Mutating an antibody Fv against a DUF4440 domain-containing protein

The target was a DUF4440 domain-containing protein from Hypocreales: MGEPKKGTILARNKEGTLEASALLWRALTSDKPETFRKYVTKDAVLAEPDRRVYSPKTEPTLDEYIEDDYEPWTAYKIHGEPEFVEIDMMASALTYRVTAWKLKGGEMVATEGWCSSVFRQGPGGDWRCCCHHMAKI

The starting heavy and light variable domains, each numbered sequentially, were: VH: EVKLEESGGGLVQPGGSMKLSCAASGFTFSPIVTDWVRQSPEKGLEWVAEIISPKYDGATNYAESVKGRFTISRDDSRSVVYLQMNNLKPEDTGIYYCTGVLMFYWGQGTTLTVSS VL: DIVLTQSPASLAVSLGQRATISCRASESLLLNLSGQLNWFQQKAGQPPKFLIYAGSRLASGVPARFSGSGSGTDFSLIIHPVEEDDTAVYFCQQYSGYSSTFGGGTKLEIK

Computed backbone of the complex, before any changes:
């Protein structure tokens, strides 16, 4: 992996956003709820391909869902370079196509979708996901 | 049931060419991601090339050791992936496996021997 | 390219004992696009089969005596207790967004 372009605040925020996206997907492929809590904000909203939405206000809450019912993706492939949007100095979004697979009964079952992931920079300068939507194609 | 079946291996002299085929069956659609992996006693398992369905971007990627000499391609209407191998060297000798879905599915392999 | 270095190249382990196989990546796997380190088992005359994916998750049908651990650059496959059927070569593997690499393999013999 080569060194990202130096210089601009935009370039550094894009790098931080891409890093946060990689860590989000580490959480989405993990069977350990603490990984999710590490890389996703407490107030986050998760919209799943089956059109269910989870947040601190839903029933079950996002935390309950991640702890009790979440089934991690087995593998994923992001297609092309994600489209980056700077919302402001401390907020950003990525939009991208993905193929994600779950191992079901010994078979890899694909879900193809569009993702939008929204990130917020915390007080320590770290970027974390606060909204993730995977819309099934 | 998903199946991947390689063909086209054999004996070839250094500097020669060979084309491998991988027939895919049992997928609802052609595999989205297909990779070739080779194996030799000296190098073990070595990833060779990857191709993405043209449904997305049709991207191809190659190991540095084969770049410029090997070309991966696919014909989704026939559910076949190809590996064209040119300017073959003795170090290309090995069993060539077709794999799908980030190597969750493997064929049985076809053997390539590059020797004078 | 990310180089994966496995050690040892071979080991012999008595039935019922612990086998530990190490895989070291030349750079951290934390932030690659696929985010995965995988383990494959290959028995003589067969293609490789998935054993462990995403660092620690067992493939379907793999017994619980197999486990994977590690993060960043250092990963381990642990087999405990070792059984006769575990005679095989074990490979670690990673995907980056543009390429994939394998470790050199570790031959496990039961003795």
């Amino acid at each position: 992996m080569g060194e990202p372009k130096k210089g601009t605040i935009l370039a550094r925020n894009k790098e931080g956003t891409l890093e946060a996206s990689a860590l989000l997907w580490r959480a989405l492929t993990s069977d350990k709820p603490e990984t999710f809590r590490k890389y996703v904000t407490k107030d986050a909203v998760l919209a799943e391909p089956d059109r269910r939405v989870y947040s601190p206000k839903t029933e079950p809450t996002l935390d309950e869902y991640i702890e009790d019912d979440y089934e991690p993706w087995t593998a994923y492939k992001i297609h092309g370079e994600p489209e980056f949007v700077e919302i402001d100095m401390m907020a950003s979004a990525l939009t991208y196509r993905v193929t994600a697979w779950k191992l079901k009964g010994g078979e890899m079952v694909a879900t193809e979708g569009w993702c939008s992931s929204v990130f917020r920079q915390g007080p320590g300068g770290d970027w974390r996901c606060c909204c993730h939507h995977m819309a099934k194609i | 049931e998903v199946k991947l079946e390689e063909s086209g291996g054999g004996l070839v002299q250094p500097g020669g060419s060979m084309k491998l085929s991988c027939a895919a069956s049992g997928f609802t659609f052609s595999p989205i991601v297909t990779d070739w992996v080779r194996q030799s006693p000296e190098k073990g398992l070595e990833w060779v090339a990857e191709i993405i369905s043209p449904k997305y971007d049709g991207a191809t990627n190659y190991a540095e050791s084969v770049k410029g000499r090997f070309t991966i391609s696919r014909d989704d209407s026939r559910s076949v992936v190809y590996l064209q191998m040119n300017n073959l060297k003795p170090e290309d000798t090995g069993i060539y496996y077709c794999t799908g879905v980030l190597m969750f599915y493997w064929g049985q392999g076809t053997t390539l021997t590059v020797s004078s | 390219d990310i180089v994966l270095t496995q050690s040892p190249a071979s080991l012999a382990v008595s039935l019922g004992q612990r086998a530990t196989i190490s895989c070291r990546a030349s750079e951290s796997l934390l932030l690659n696009l696929s985010g995965q380190l995988n383990w494959f088992q290959q028995k003589a005359g067969q293609p490789p089969k998935f054993l462990i994916y995403a660092g620690s998750r067992l493939a379907s049908g793999v017994p619980a005596r197999f486990s994977g651990s590690g993060s960043g650059t250092d990963f381990s496959l642990i087999i405990h207790p070792v059984e006769e059927d575990d005679t095989a070569v074990y490979f670690c593997q990673q995907y980056s967004g543009y390429s994939s690499t394998f470790g050199g393999g570790t031959k496990l013999e039961i003795k």

All structures and binding outcomes here were computed, and none was measured in an assay.

With heavy p.Val33Leu/p.Val101Asn engineered in, the antibody was predicted to be a tighter partner, and this variant became the current lead. Heavy Leu33 rested against target Trp101, which the shorter valine had only grazed. Heavy Asn101 kept its predecessor's contacts with target Trp101 and Met108 and added a hydrogen bond to the tryptophan. Elsewhere, heavy Thr28 and Phe29 gained hydrogen bonds to target Glu107, while heavy Tyr56 and light Leu29 lost theirs. A closer fit around the tryptophan plausibly helped, though neither mutation was tested alone.

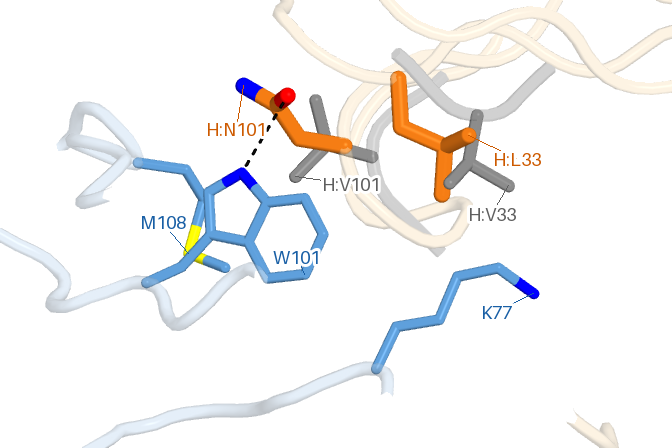
Heavy p.Val33Leu/p.Val101Asn is shown near target Trp101 and Met108, with old side chains gray, new ones orange and target residues blue. These views use one predicted model apiece and draw its polar contacts as dashes; the text goes by what most predictions agree on, which may be fewer bonds.

Predicted affinity after heavy p.Phe29Ile with light p.Leu31Val/p.Leu33Tyr/p.Tyr53Leu stood about level with that of the current lead, which was retained. Light Tyr33 met target Leu18, Glu81 and Pro82, as leucine had. The other mutations weakened contacts with target Glu107, Val109, Glu19 and Thr74 at no evident net cost.

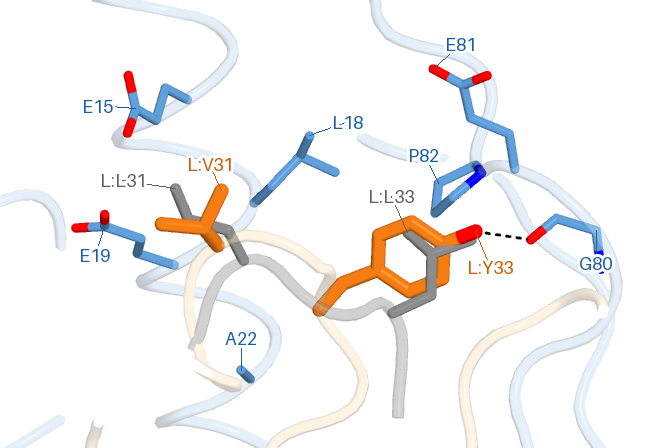
Light p.Leu31Val/p.Leu33Tyr is shown near target Leu18, Glu19 and Pro82.

As for heavy p.Leu33Pro/p.Asp57Ser/p.Phe104Tyr with light p.Leu30Phe, modelled binding ended up far worse. The original residues had touched target Trp101, Met108 and Leu23, among others, and formed a salt bridge with target Arg97. The variant could not be placed reliably, leaving the responsible mutation unknown.

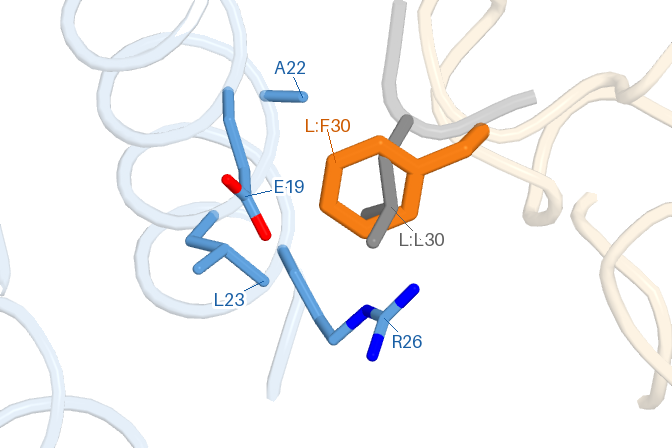
Light p.Leu30Phe is shown near target Glu19 and Leu23.

The light p.Arg57Ile variant's engagement with the target was predicted to fade. Arginine had hydrogen-bonded to the backbone of target Thr29 and Trp73 and leaned on Pro72, whereas isoleucine simply lay against Thr29. A hydrocarbon side chain cannot donate hydrogen bonds, which probably explained the decline.

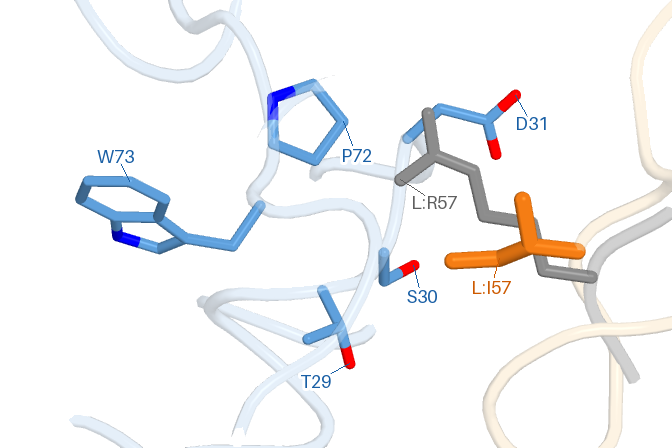
Light p.Arg57Ile is shown near target Thr29 and Trp73.

On the next prediction, heavy p.Phe29Arg made binding weaker. A backbone hydrogen bond to target Glu107 and contact with target Val109 disappeared. The earlier isoleucine variant had shed both without a net penalty, so arginine's charge or length may also have mattered.

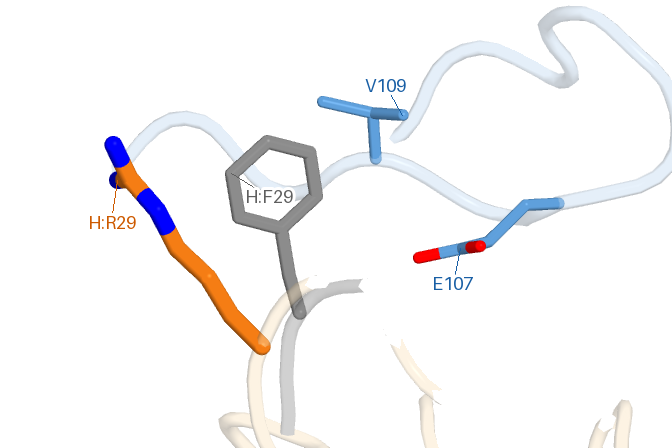
Heavy p.Phe29Arg is shown near target Glu107 and Val109.

What heavy p.Phe27Arg did was lower the computed affinity. Arginine formed a salt bridge with target Glu107, which phenylalanine had hardly reached, but heavy Thr28 and Phe29 lost their hydrogen bonds to that glutamate. The new charge pair apparently displaced something more valuable.

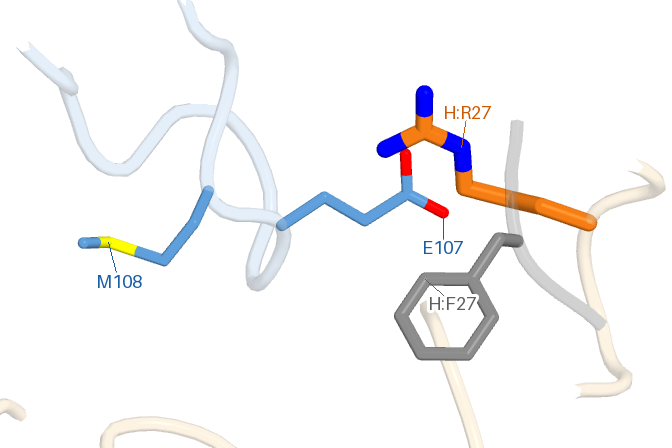
Heavy p.Phe27Arg is shown near target Glu107 and Met108.

With light p.Gln36Leu built in, the antibody was expected to be a looser partner. Glutamine had lain against target Tyr76, while leucine found no lasting contact. The longer, polar side chain seemed better suited to reaching that strand.

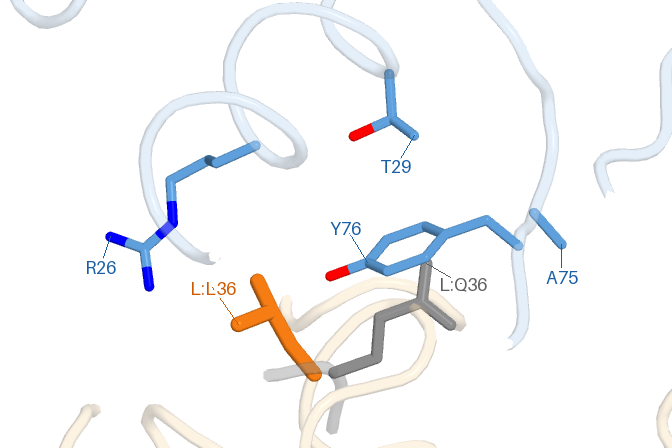
Light p.Gln36Leu is shown near target Ala75 and Tyr76.

Computed affinity after heavy p.Phe27Val/p.Tyr105Trp stood far below that of the current lead, and no dependable complex emerged. Heavy Phe27 had been marginal, but heavy Tyr105 had touched target Met108 and hydrogen-bonded to its backbone. Tryptophan, bulkier and lacking the hydroxyl, was a plausible but unisolated cause.

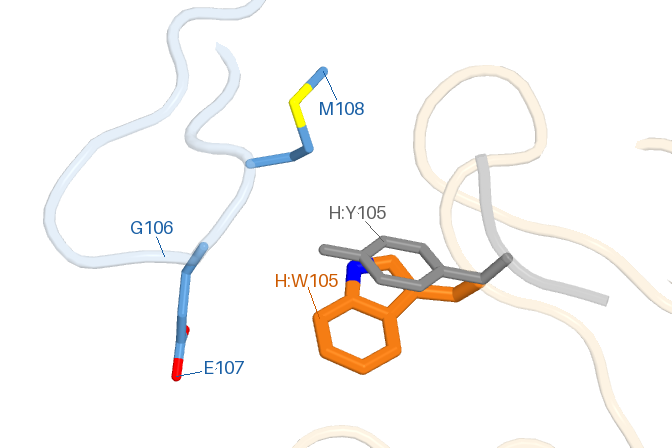
Heavy p.Tyr105Trp is shown near target Met108.

As for heavy p.Phe29Leu with light p.Ser34Asn/p.Tyr95Phe/p.Ser96Gly, the antibody ended up binding worse in the model. Light Asn34 traded a backbone hydrogen bond with target Tyr76 for a bond to target Ile78 and contact with Lys77. The other mutated residues lost their hold on target Glu107, Val109 and Lys77, perhaps outweighing that exchange.

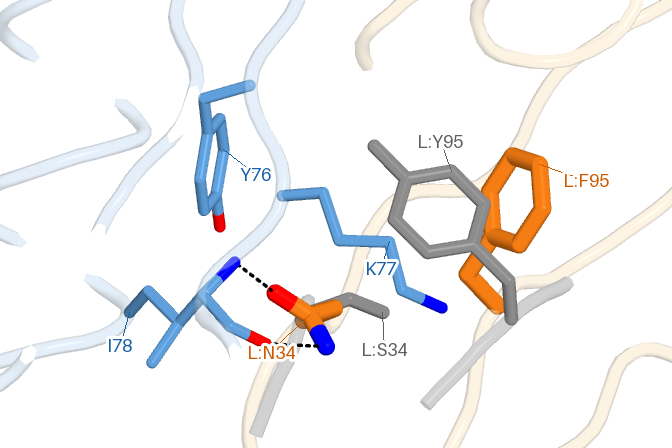
Light p.Ser34Asn/p.Tyr95Phe is shown near target Tyr76, Lys77 and Ile78.

The heavy p.Tyr56Phe variant's predicted engagement intensified, making it the current lead. Tyrosine had contacted target Glu112 and Ile137. Phenylalanine also settled against target His79, Arg97, Val98 and Gly113, and its backbone hydrogen-bonded to Arg97. The tyrosine had already lost its hydrogen bonds in the first variant, so removing a hydroxyl that would be costly to bury probably let the ring sit deeper.

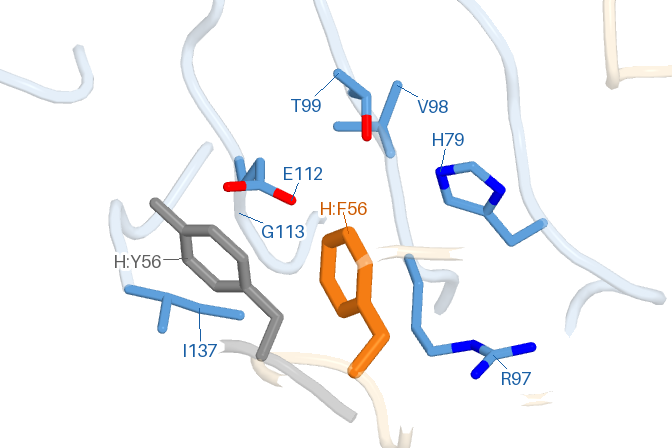
Heavy p.Tyr56Phe is shown near target His79, Arg97 and Glu112, with the old binder laid onto the new pose.

By prediction, heavy p.Leu102Met with light p.Gly35Ile/p.Gln36Lys/p.Tyr53Ser made binding far weaker. Heavy Leu102 had nestled against target Lys77 and Trp101, and light Tyr53 against target Thr74, while the other two made little contact in this lead. Without a trustworthy structure, lost packing could not be separated from crowding at the former glycine.

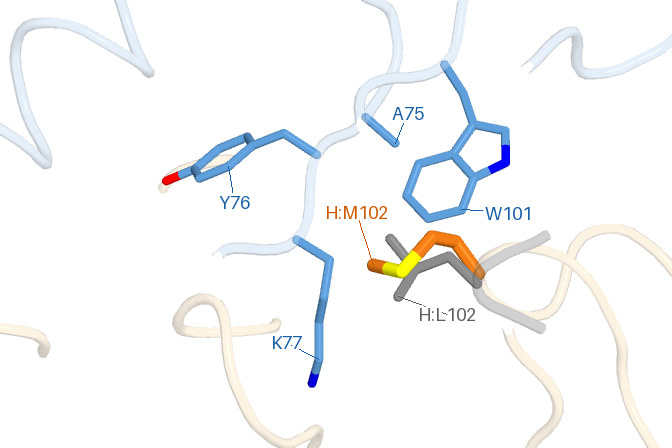
Heavy p.Leu102Met is shown near target Lys77 and Trp101.

The effect of heavy p.Thr28Ser with light p.Leu33Arg was to lower predicted affinity. Heavy Ser28 kept the backbone hydrogen bond to target Glu107 and added one from its side chain. Light Leu33 had occupied a largely nonpolar patch of target Leu18, Ser21, Ile78 and Pro82, where arginine found no stable footing in this variant.

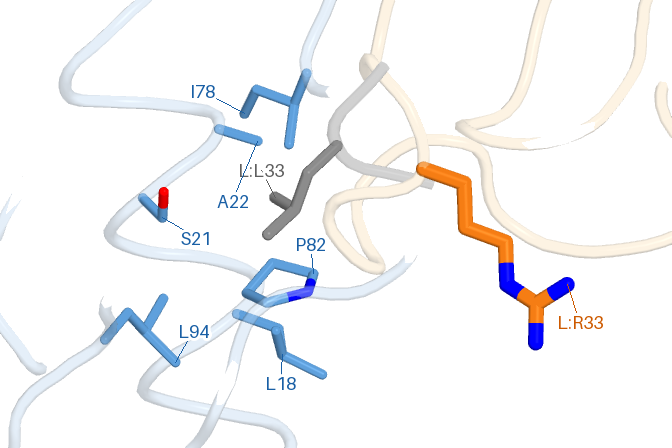
Light p.Leu33Arg is shown near target Leu18, Ile78 and Pro82.

With light p.Asn32Ser/p.Leu33Arg introduced, the antibody was modelled as a far looser partner. Light Arg33 exchanged much of leucine's packing for hydrogen bonds with target Ile78 and Gly80 and a salt bridge with target Glu81. Light Ser32 merely brushed target Tyr76, and light Gly97 lost its backbone bond to target Gly80. These contacts did not readily explain so large a drop.

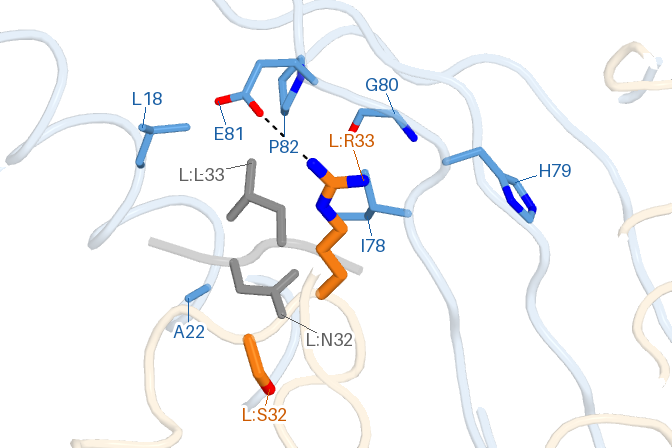
Light p.Asn32Ser/p.Leu33Arg is shown near target Ile78, Gly80 and Glu81.

Expected affinity after heavy p.Thr28Ser/p.Ile52Leu/p.Ser53Gly with light p.Leu33Arg stood above that of the current lead, and all four mutations were carried forward. Heavy Leu52 made firmer contact with target His79, heavy Gly53 gave up serine's hydrogen bond to target Glu112, and heavy Ser28 still held target Glu107. Light Arg33 paired with target Glu81 while staying against Leu18 and Pro82. Heavy Lys55 gained a bond to the backbone of target Ile137, although heavy Asp57 lost its salt bridge. Since the heavy Ser28 and light Arg33 pair had fared worse by itself, the mutations at heavy 52 and 53 made the difference, perhaps by resettling their loop.

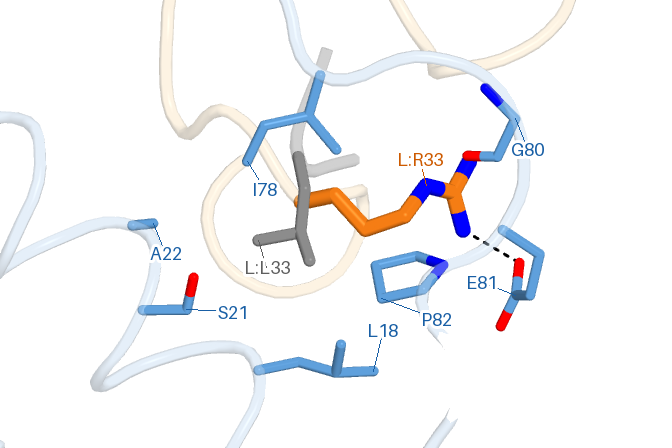
Light p.Leu33Arg is shown near target Leu18, Glu81 and Pro82.

As for heavy p.Phe56Gln/p.Leu102Gly/p.Tyr105Trp with light p.Ser96Ala, computed binding ended up far worse. Heavy Gln56 hydrogen-bonded to target Glu112 but surrendered most of the ring's contacts. Heavy Gly102 scarcely reached target Trp101, heavy Trp105 left target Met108, and light Ala96 lost a faint contact with target Lys77. Backbone bonds to target Glu107 also vanished, suggesting widespread damage.

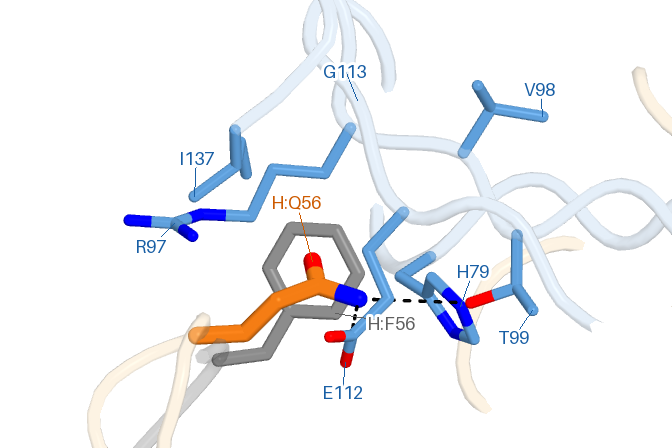
Heavy p.Phe56Gln is shown near target His79, Arg97 and Glu112.

With heavy p.Glu50Trp and light p.Gly97Ile, modelled engagement faded sharply. The salt bridge from heavy Glu50 to target Lys77 and the backbone bond from light Gly97 to target Gly80 were lost. The antibody shifted, bringing both new residues against target Ile9, possibly because their bulk did not fit the original site.

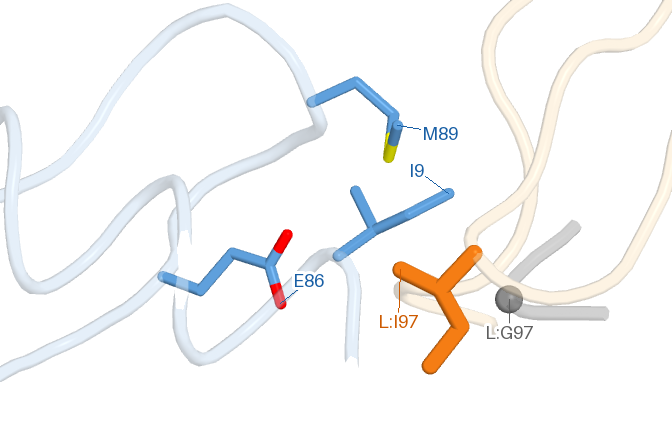
Light p.Gly97Ile is shown near target Ile9 and Met89, with the old binder laid onto the new pose.

According to the prediction, heavy p.Ile32Ala made binding stronger, and it was kept. Isoleucine had touched target Ala110 and Glu112, whereas alanine touched only Glu112, and heavy Phe104 moved from target Leu103 to Ala75. Less hydrophobic bulk beside a glutamate may have helped, but the contacts gave no clear explanation.

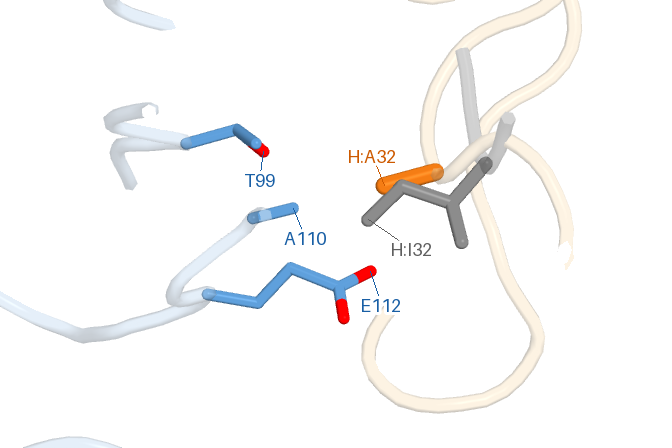
Heavy p.Ile32Ala is shown near target Ala110 and Glu112.

That variant was the best overall, with far better predicted binding than the start and a confidently modelled interface. It carried heavy p.Thr28Ser/p.Ile32Ala/p.Val33Leu/p.Ile52Leu/p.Ser53Gly/p.Tyr56Phe/p.Val101Asn and light p.Leu33Arg.

Its sequences were: VH: EVKLEESGGGLVQPGGSMKLSCAASGFSFSPALTDWVRQSPEKGLEWVAEILGPKFDGATNYAESVKGRFTISRDDSRSVVYLQMNNLKPEDTGIYYCTGNLMFYWGQGTTLTVSS VL: DIVLTQSPASLAVSLGQRATISCRASESLLLNRSGQLNWFQQKAGQPPKFLIYAGSRLASGVPARFSGSGSGTDFSLIIHPVEEDDTAVYFCQQYSGYSSTFGGGTKLEIK

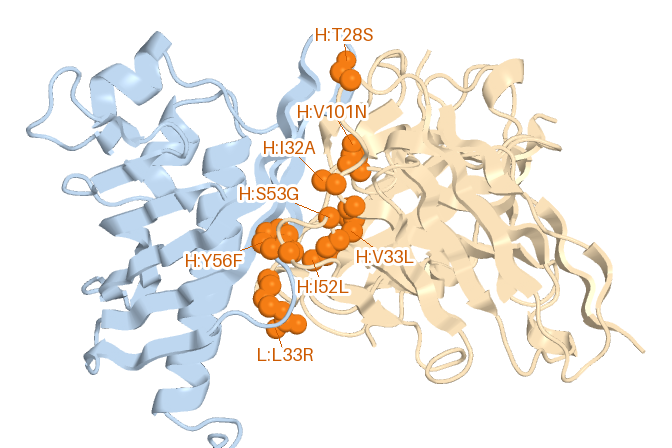
The whole final complex is shown with the target pale blue, the binder pale orange and side chains differing from the start as orange spheres.

The predictions favored surrounding target Trp101 and Met108 with leucines at heavy 33 and 102, an amide at heavy 101, and the aromatic heavy Phe104 and Tyr105. Around target His79, Arg97 and Glu112, they favored a ring without a hydroxyl at heavy 56, a small side chain at heavy 32, and heavy Leu52 with Gly53.

The favored polar anchors were heavy Glu50 opposite target Lys77, the backbone of heavy 28 and 29 at target Glu107, light Arg57 at target Thr29, light Gln36 at target Tyr76, and light Gly97 at target Gly80. Light Arg33, facing target Glu81, featured in a gain only alongside the heavy 52 and 53 mutations.

The predictions disfavored arginine at heavy 27 or 29 and the aliphatic replacements at light 36 and 57. Added bulk at heavy 50, heavy 105 or light 97 also looked risky, though it was tried only in combinations. A new salt bridge did not ensure better predicted binding when existing hydrogen bonds were lost along the way.